Biochemist: A tryptophan lies among the helices of this site, on an archaeal DUF357 domain-containing protein.

The target sequence is: MKLTEELNNEIEKHSIMMDKVFKNIRLLMKEKGFTEFYELALSYYKDSIHFRTKNMLVQSFEALIISWAYIDAGLKLDILELTDDSLKKYFTIE

The starting minibinder, of 94 residues, is: SKLKKLKEFMKAAEEFAKLLEELAKQGKDSDEKIKELLEELKKAFEKNPDNGPAKKAFEIIVKLFEENGPDFFNGGGFLGILAILFVIFFFFKN

This is the structural model for those sequences.
């Protein structure tokens, strides 16, 4: 299997994980800046899907990692909260 | 404030990605510095074992860089990934 096929497979796995994250996450802060931050993280996730459909795998994965990193930062700062404890293992919190 | 810290994180990630992109334009000297960054990220992953999908994706991206060189990453994705991972590992280190 080529490395690009391996990357596509890992992007799919990562994308499935992030889909679960966005379905099981709660914004704890109401100020507009926090809402914009959350929407930006979600936008990067959606961009990754678009890049993947164009076979732009490195750009797709970059967008996924940025989305993941933004969520991780939000969790560290107590701006975001996961509502499914099984997802905590995917982040650098705690 | 949490919002200020969040904006600093996002700015640090963006600025570091731009720095790496400018570094990469300097040709052959950039390869050694990029290798040094990769070694620091490998060490960071070993010290932070609960890094989920980011570690596996990082390993594949590193293999793609080693196999294909920087030309594979025209359009920017590799350096952005390195920048965001570095900031995730080191920005909140206090």
């Amino acid at each position: 299997m080529k490395l690009t096929e391996e990357l596509n497979n890992e992007i799919e796995k990562h994308s499935i994980m992030m889909d679960k994250v966005f379905k099981n996450i709660r914004l704890l802060m109401k100020e507009k800046g926090f809402t914009e931050f959350y929407e930006l993280a979600l936008s990067y996730y959606k961009d990754s899907i678009h890049f993947r459909t164009k076979n732009m795998l490195v750009q797709s994965f970059e967008a996924l990692i940025i989305s993941w990193a933004y969520i991780d930062a939000g969790l560290k700062l107590d701006i975001l909260e996961l509502t499914d404890d099984s997802l905590k293992k995917y982040f650098t919190i705690e | 404030s949490k919002l200020k810290k969040l904006k600093e994180f996002m700015k640090a990630a963006e600025e570091f990605a731009k720095l790496l992109e400018e570094l990469a334009k300097q040709g052959k000297d950039s390869d050694e510095k990029i290798k040094e960054l990769l070694e620091e990220l490998k060490k960071a992953f070993e010290k932070n074992p609960d890094n989920g999908p980011a570690k596996k994706a990082f390993e594949i991206i590193v293999k793609l860089f080693e196999e294909n060189g920087p030309d594979f990453f025209n359009g920017g994705g590799f350096l952005g990934i390195l920048a965001i991972l570095f900031v995730i590992f080191f920005f909140f280190k206090n």

Structural biologist: All structures and outcomes here are computed rather than measured, with effects on binding inferred from the modelled interfaces. Each variant is compared with the reference, the best design so far, and its replacements carry forward only if it ranks better.

Biochemist: The binder's Phe92, in a loop, rests on the target's Ala73, Lys76 and Leu77. What does F92V do?

Structural biologist: It ranks far worse. Valine keeps only Lys76, probably because it is too short to cover the nonpolar patch beside it.

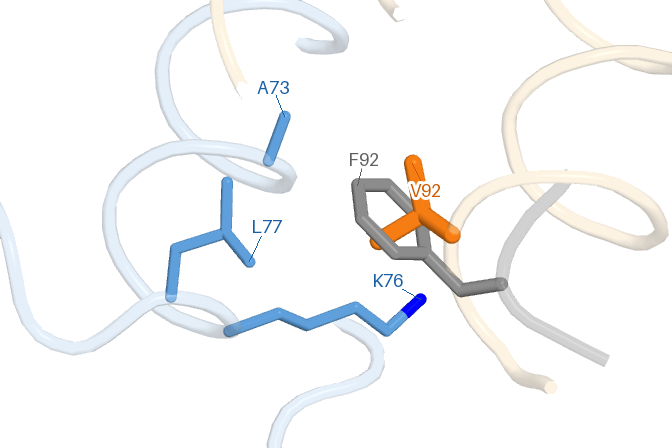
F92V is shown with the old side chain gray, the new one orange, and target Ala73, Lys76 and Leu77 blue. Dashes in these pictures mark polar contacts in a single prediction; the discussion ignores those that don't recur across predictions.

Biochemist: And N51E/G80T? Loop residue Asn51 grazes target Trp68 and Tyr90, while Gly80 in helix 5 grazes Glu62.

Structural biologist: The pair ranks worse. Glu51 has no steady partner, and Thr80 only brushes target Glu62 and Ile66. These contacts don't explain the drop.

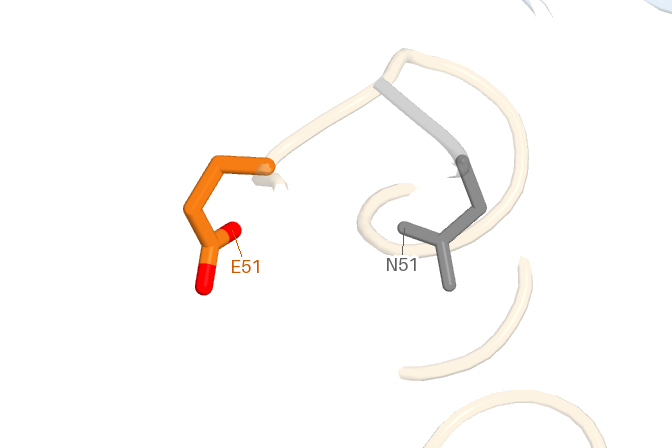
N51E is shown with the old binder laid onto the new pose and no target residue close enough to draw.

Biochemist: Ala57 in helix 3 sits against target Phe61. How does A57Y fare?

Structural biologist: Far worse than the reference. Tyrosine adds target His14, Ile65 and Trp68, but its bulk may keep the helix from seating closely.

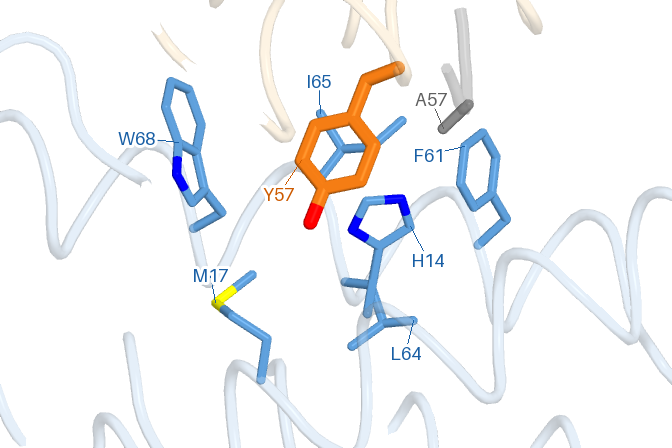
A57Y appears among target His14, Phe61, Ile65 and Trp68.

Biochemist: What about I88T, where Ile88 in helix 5 meets target Trp68, Ala69 and Asp72?

Structural biologist: That ranks better and becomes the reference. Threonine keeps Trp68, and its backbone hydrogen-bonds to target Lys76. A smaller, polar residue plausibly suits these charged neighbours.

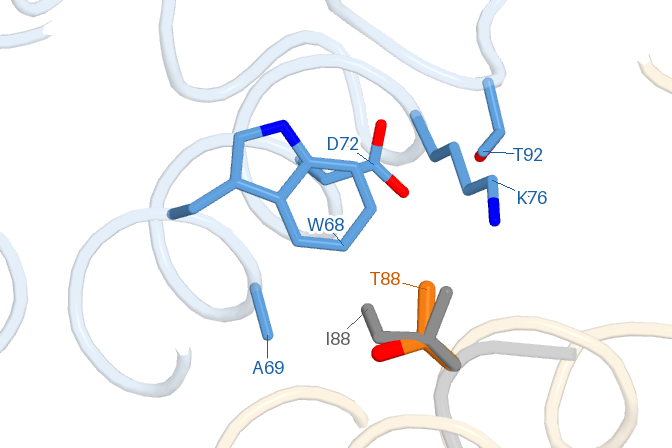
I88T is drawn with target Trp68, Ala69, Asp72 and Lys76.

Biochemist: Asn48, in a loop, has no stable contact with the target. Does N48L matter?

Structural biologist: The ranking hardly moves, so asparagine stays. Leucine merely skims target Thr92, probably burying little surface.

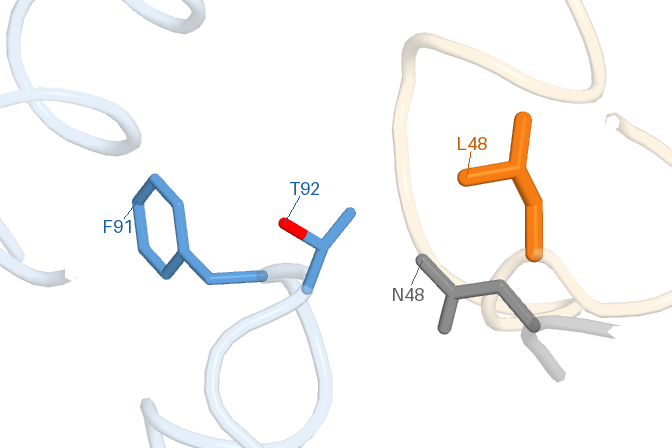
N48L appears beside target Phe91 and Thr92.

Biochemist: Asn51 now shares a backbone-to-backbone hydrogen bond with target Lys89. What about N51E alone?

Structural biologist: It ranks better and is carried forward. Glutamate keeps that bond, lies against target Lys89 and Tyr90, and forms a salt bridge with the lysine, which may help secure the loop. The earlier pair included G80T and lacked Thr88, so either difference could explain the contrast.

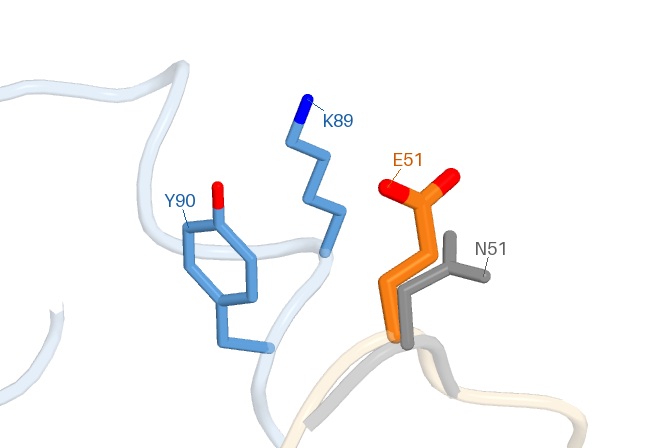
N51E is shown with target Lys89 and Tyr90.

Biochemist: Leu6 in helix 1 nestles against target Phe37, Leu77 and Ile79. What happens with L6K?

Structural biologist: The variant ranks far worse, and the binder cannot be placed with confidence. A charge in that greasy pocket is probably costly.

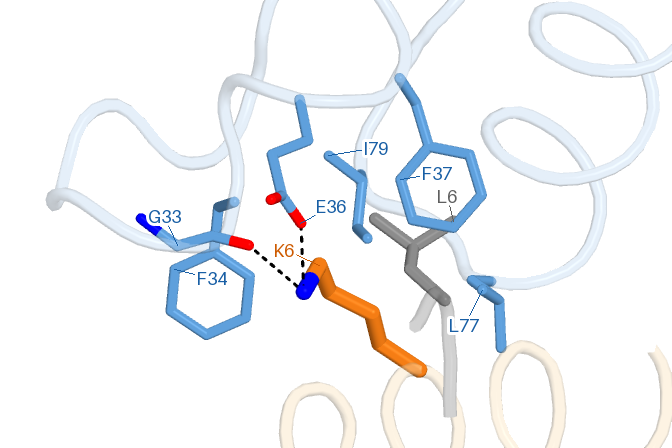
L6K is drawn with target Phe34, Phe37, Leu77 and Ile79.

Biochemist: And I60T/F92K? Ile60 in helix 3 touches target Glu6 and Phe61, and Phe92 still covers Ala73, Lys76 and Leu77.

Structural biologist: Together they rank far worse. Thr60 touches target Glu10 instead, Lys92 finds no lasting partner, and the binder's Glu51 loses its salt bridge. Lost nonpolar packing is a likely cause, though the replacements' shares can't be separated.

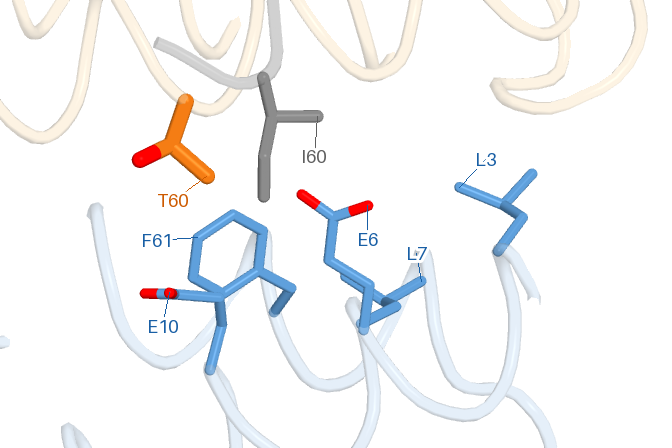
I60T appears with target Glu6, Glu10 and Phe61.

Biochemist: Glu51 engages target Lys89 and Tyr90. How does E51F compare?

Structural biologist: It comes out about level, so glutamate remains. Phenylalanine gives up the bonds to Lys89 and leans on target Trp68 and Tyr90, suggesting that aromatic packing can compensate.

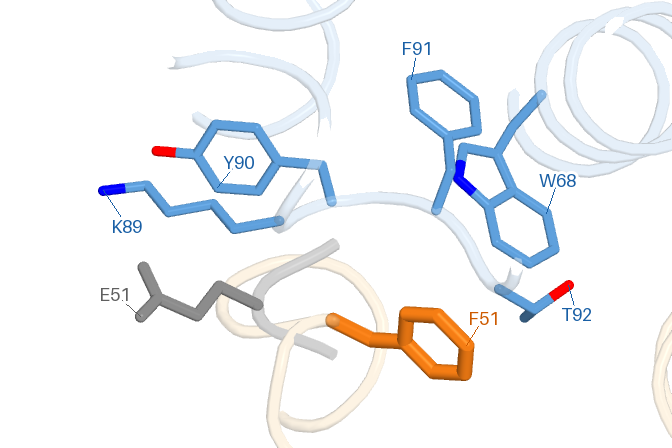
E51F is shown near target Trp68, Lys89 and Tyr90.

Biochemist: Thr88 touches target Trp68 and bonds through its backbone to Lys76. What does T88F give?

Structural biologist: A far worse ranking. The ring leaves Trp68 to lie against target Asp72 and Lys76, and binder Glu51 loses target Lys89. A large nonpolar group seems ill suited between those charges.

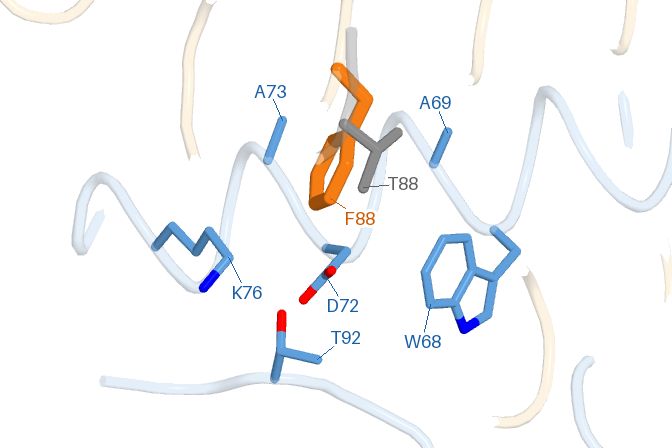
T88F is drawn with target Trp68, Asp72 and Lys76.

Biochemist: Pro53 in helix 3 contacts target His14, Met17, Ile65 and Trp68. What about P53L?

Structural biologist: It ranks much the same, and proline stays. Leucine trades Met17 for target Phe61 and Leu64, while binder Glu51 loses its bonds to target Lys89. Gains and losses may cancel.

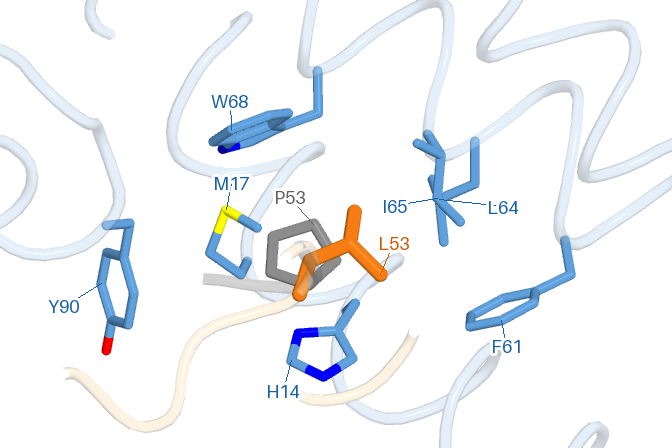
P53L appears among target His14, Met17, Phe61, Leu64, Ile65 and Trp68.

Biochemist: And A57W/T88K? Ala57 now touches target Phe61 and Ile65, while Thr88 has Trp68 and Lys76.

Structural biologist: This variant ranks far worse. Trp57 adds target Trp68 and a hydrogen bond to His14; Lys88 forms a salt bridge with target Asp72 and a hydrogen bond to Thr92. Yet binder Glu51 loses target Lys89, so the added bulk may disturb the overall fit.

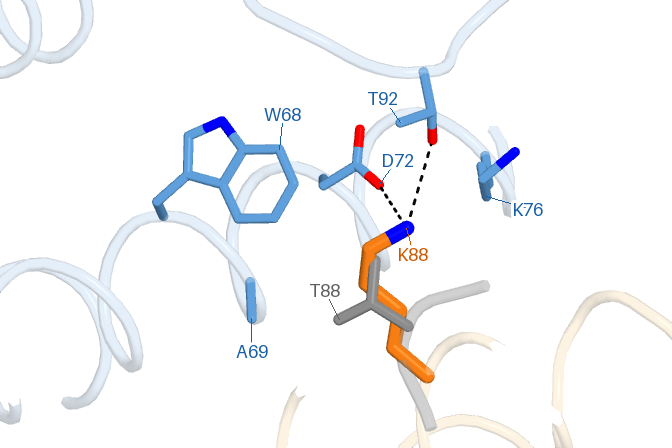
T88K is shown with target Trp68, Asp72 and Thr92.

Biochemist: F92Y adds a hydroxyl to the ring on target Ala73, Lys76 and Leu77. What follows?

Structural biologist: Tyrosine ranks worse. It keeps Lys76 and Leu77 but loses Ala73, perhaps because accommodating the polar hydroxyl shifts the ring.

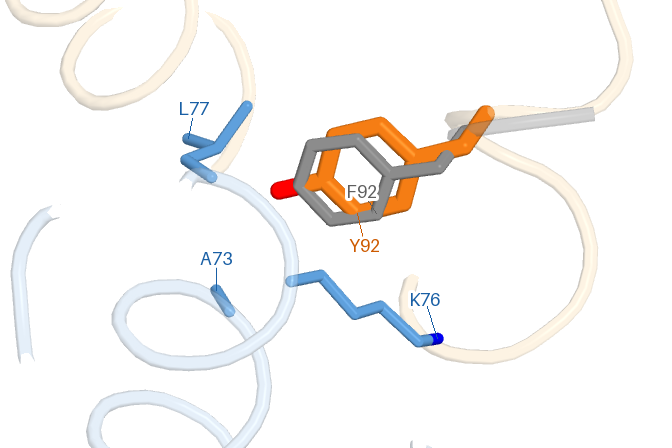
F92Y appears with target Ala73, Lys76 and Leu77.

Biochemist: What about I60Y/F89Q? Ile60 lies on target Glu6 and Phe61, and Phe89 in helix 5 on target Thr92.

Structural biologist: The combination ranks worse. Tyr60 meets target Leu3, Glu6 and Leu7, hydrogen-bonding to the Leu3 backbone, while Gln89 scarcely reaches Thr92. Binder Thr88 also loses its backbone bond. Either replacement could be responsible.

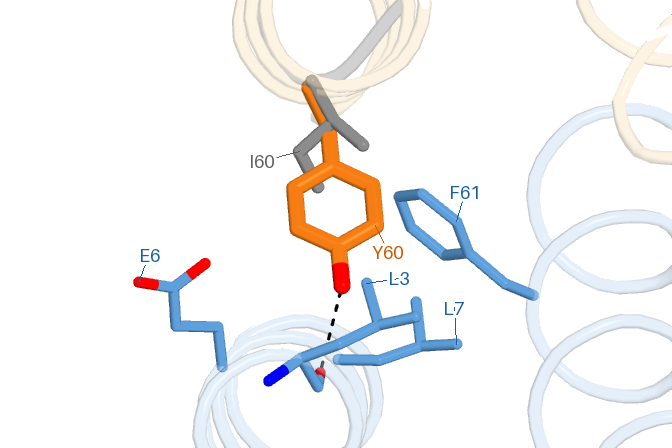
I60Y is drawn with target Leu3, Glu6, Leu7 and Phe61.

Biochemist: Loop residue Gly77 lightly touches target Val58 and Glu62. How does G77P rank?

Structural biologist: About even, so it isn't kept. Proline sits more fully against both, apparently with little net benefit.

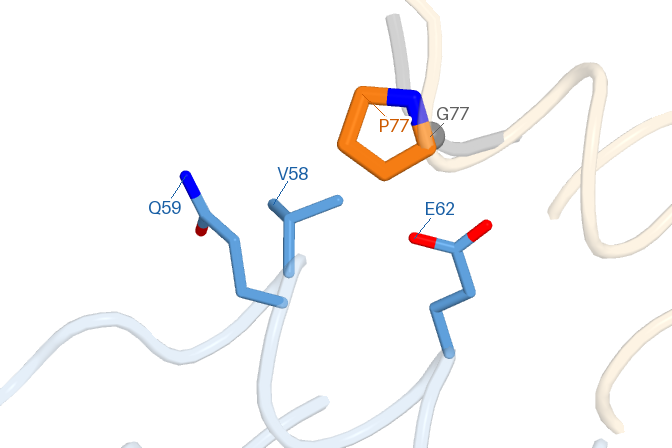
G77P appears beside target Val58, Gln59 and Glu62.

Biochemist: L6I swaps the leucine on target Phe37, Leu77 and Ile79 for its isomer. What is the result?

Structural biologist: It ranks far worse, with no reliable placement of the binder. Since isoleucine and lysine both fare badly, the pocket probably needs leucine's shape as well as its hydrophobicity.

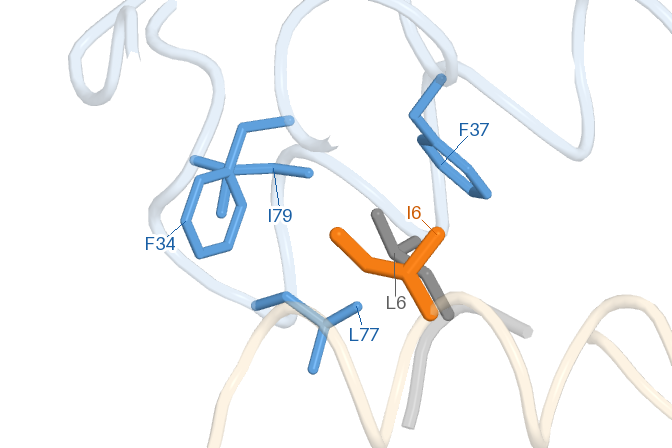
L6I is shown with target Phe34, Phe37, Leu77 and Ile79.

Biochemist: And E51W/T88W, replacing the glutamate on target Lys89 and Tyr90 and the threonine on Trp68 and Lys76?

Structural biologist: Two tryptophans rank far worse. Trp51 only grazes target Thr92, while Trp88 contacts target Trp68, Ala69 and Thr92 and hydrogen-bonds to Asp72. Binder Phe78 and Phe89 lose contacts too, which suggests a disturbed fit along helix 5.

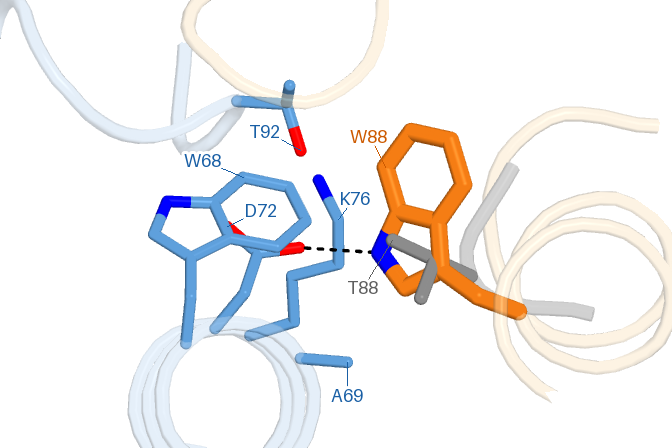
T88W appears among target Trp68, Ala69, Asp72 and Thr92.

Biochemist: What does I60F do to the position on target Glu6 and Phe61?

Structural biologist: The ranking is worse. Phenylalanine keeps both and adds target Glu10, but binder Glu51 loses its hold on target Lys89. The larger ring may nudge the binder out of position.

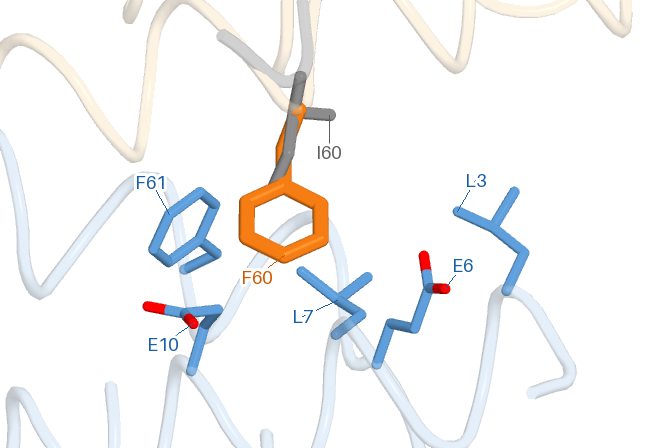
I60F is drawn with target Glu6, Glu10 and Phe61.

Biochemist: And D50T/G75N? Loop residue Asp50 skims target Lys89 through Thr92, and Gly75 in helix 4 has no steady partner.

Structural biologist: This pair ranks better and becomes the reference. Thr50 hydrogen-bonds to the backbone of target Lys89, Tyr90 and Phe91 and rests on Thr92, while Asn75 makes no lasting contact. A neutral hydroxyl may suit that backbone better than a carboxylate, but no variant isolates either replacement.

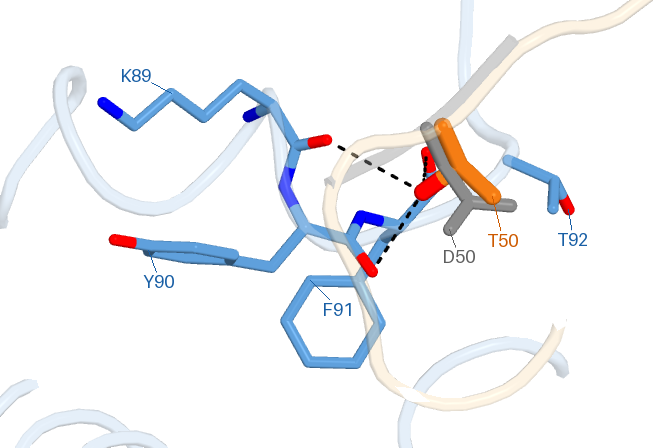
D50T is shown with target Lys89, Tyr90, Phe91 and Thr92.

Biochemist: Which design is best overall?

Structural biologist: That one, carrying D50T/N51E/G75N/I88T. It ranks far better than the start, and its interface is predicted with confidence.

Its sequence is: SKLKKLKEFMKAAEEFAKLLEELAKQGKDSDEKIKELLEELKKAFEKNPTEGPAKKAFEIIVKLFEENGPDFFNNGGFLGILAILFVTFFFFKN

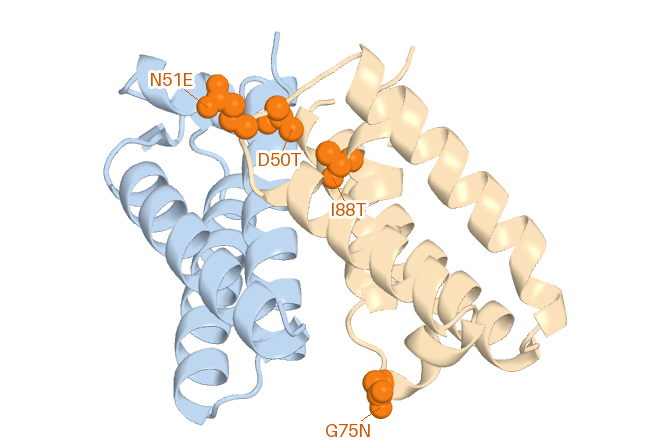
The whole final complex is shown with the target pale blue, the binder pale orange, and side chains that differ from the start as orange spheres.

Biochemist: So what does this target want from a binder?

Structural biologist: The predictions favor closely fitted nonpolar side chains: Leu6 against target Phe37, Leu77 and Ile79, Phe92 across target Ala73, Lys76 and Leu77, and a small Ala57 and medium-sized Ile60 on target Phe61. They also favor a compact, polar Thr88 beside target Trp68, and a loop that engages target Lys89 through Thr92, here with Thr50 and Glu51, although phenylalanine does about as well at 51.

They disfavor charge or altered branching at binder position 6, a shorter or more polar side chain at 92, and aromatic bulk at 57, 60 or 88, even where it brings new contacts.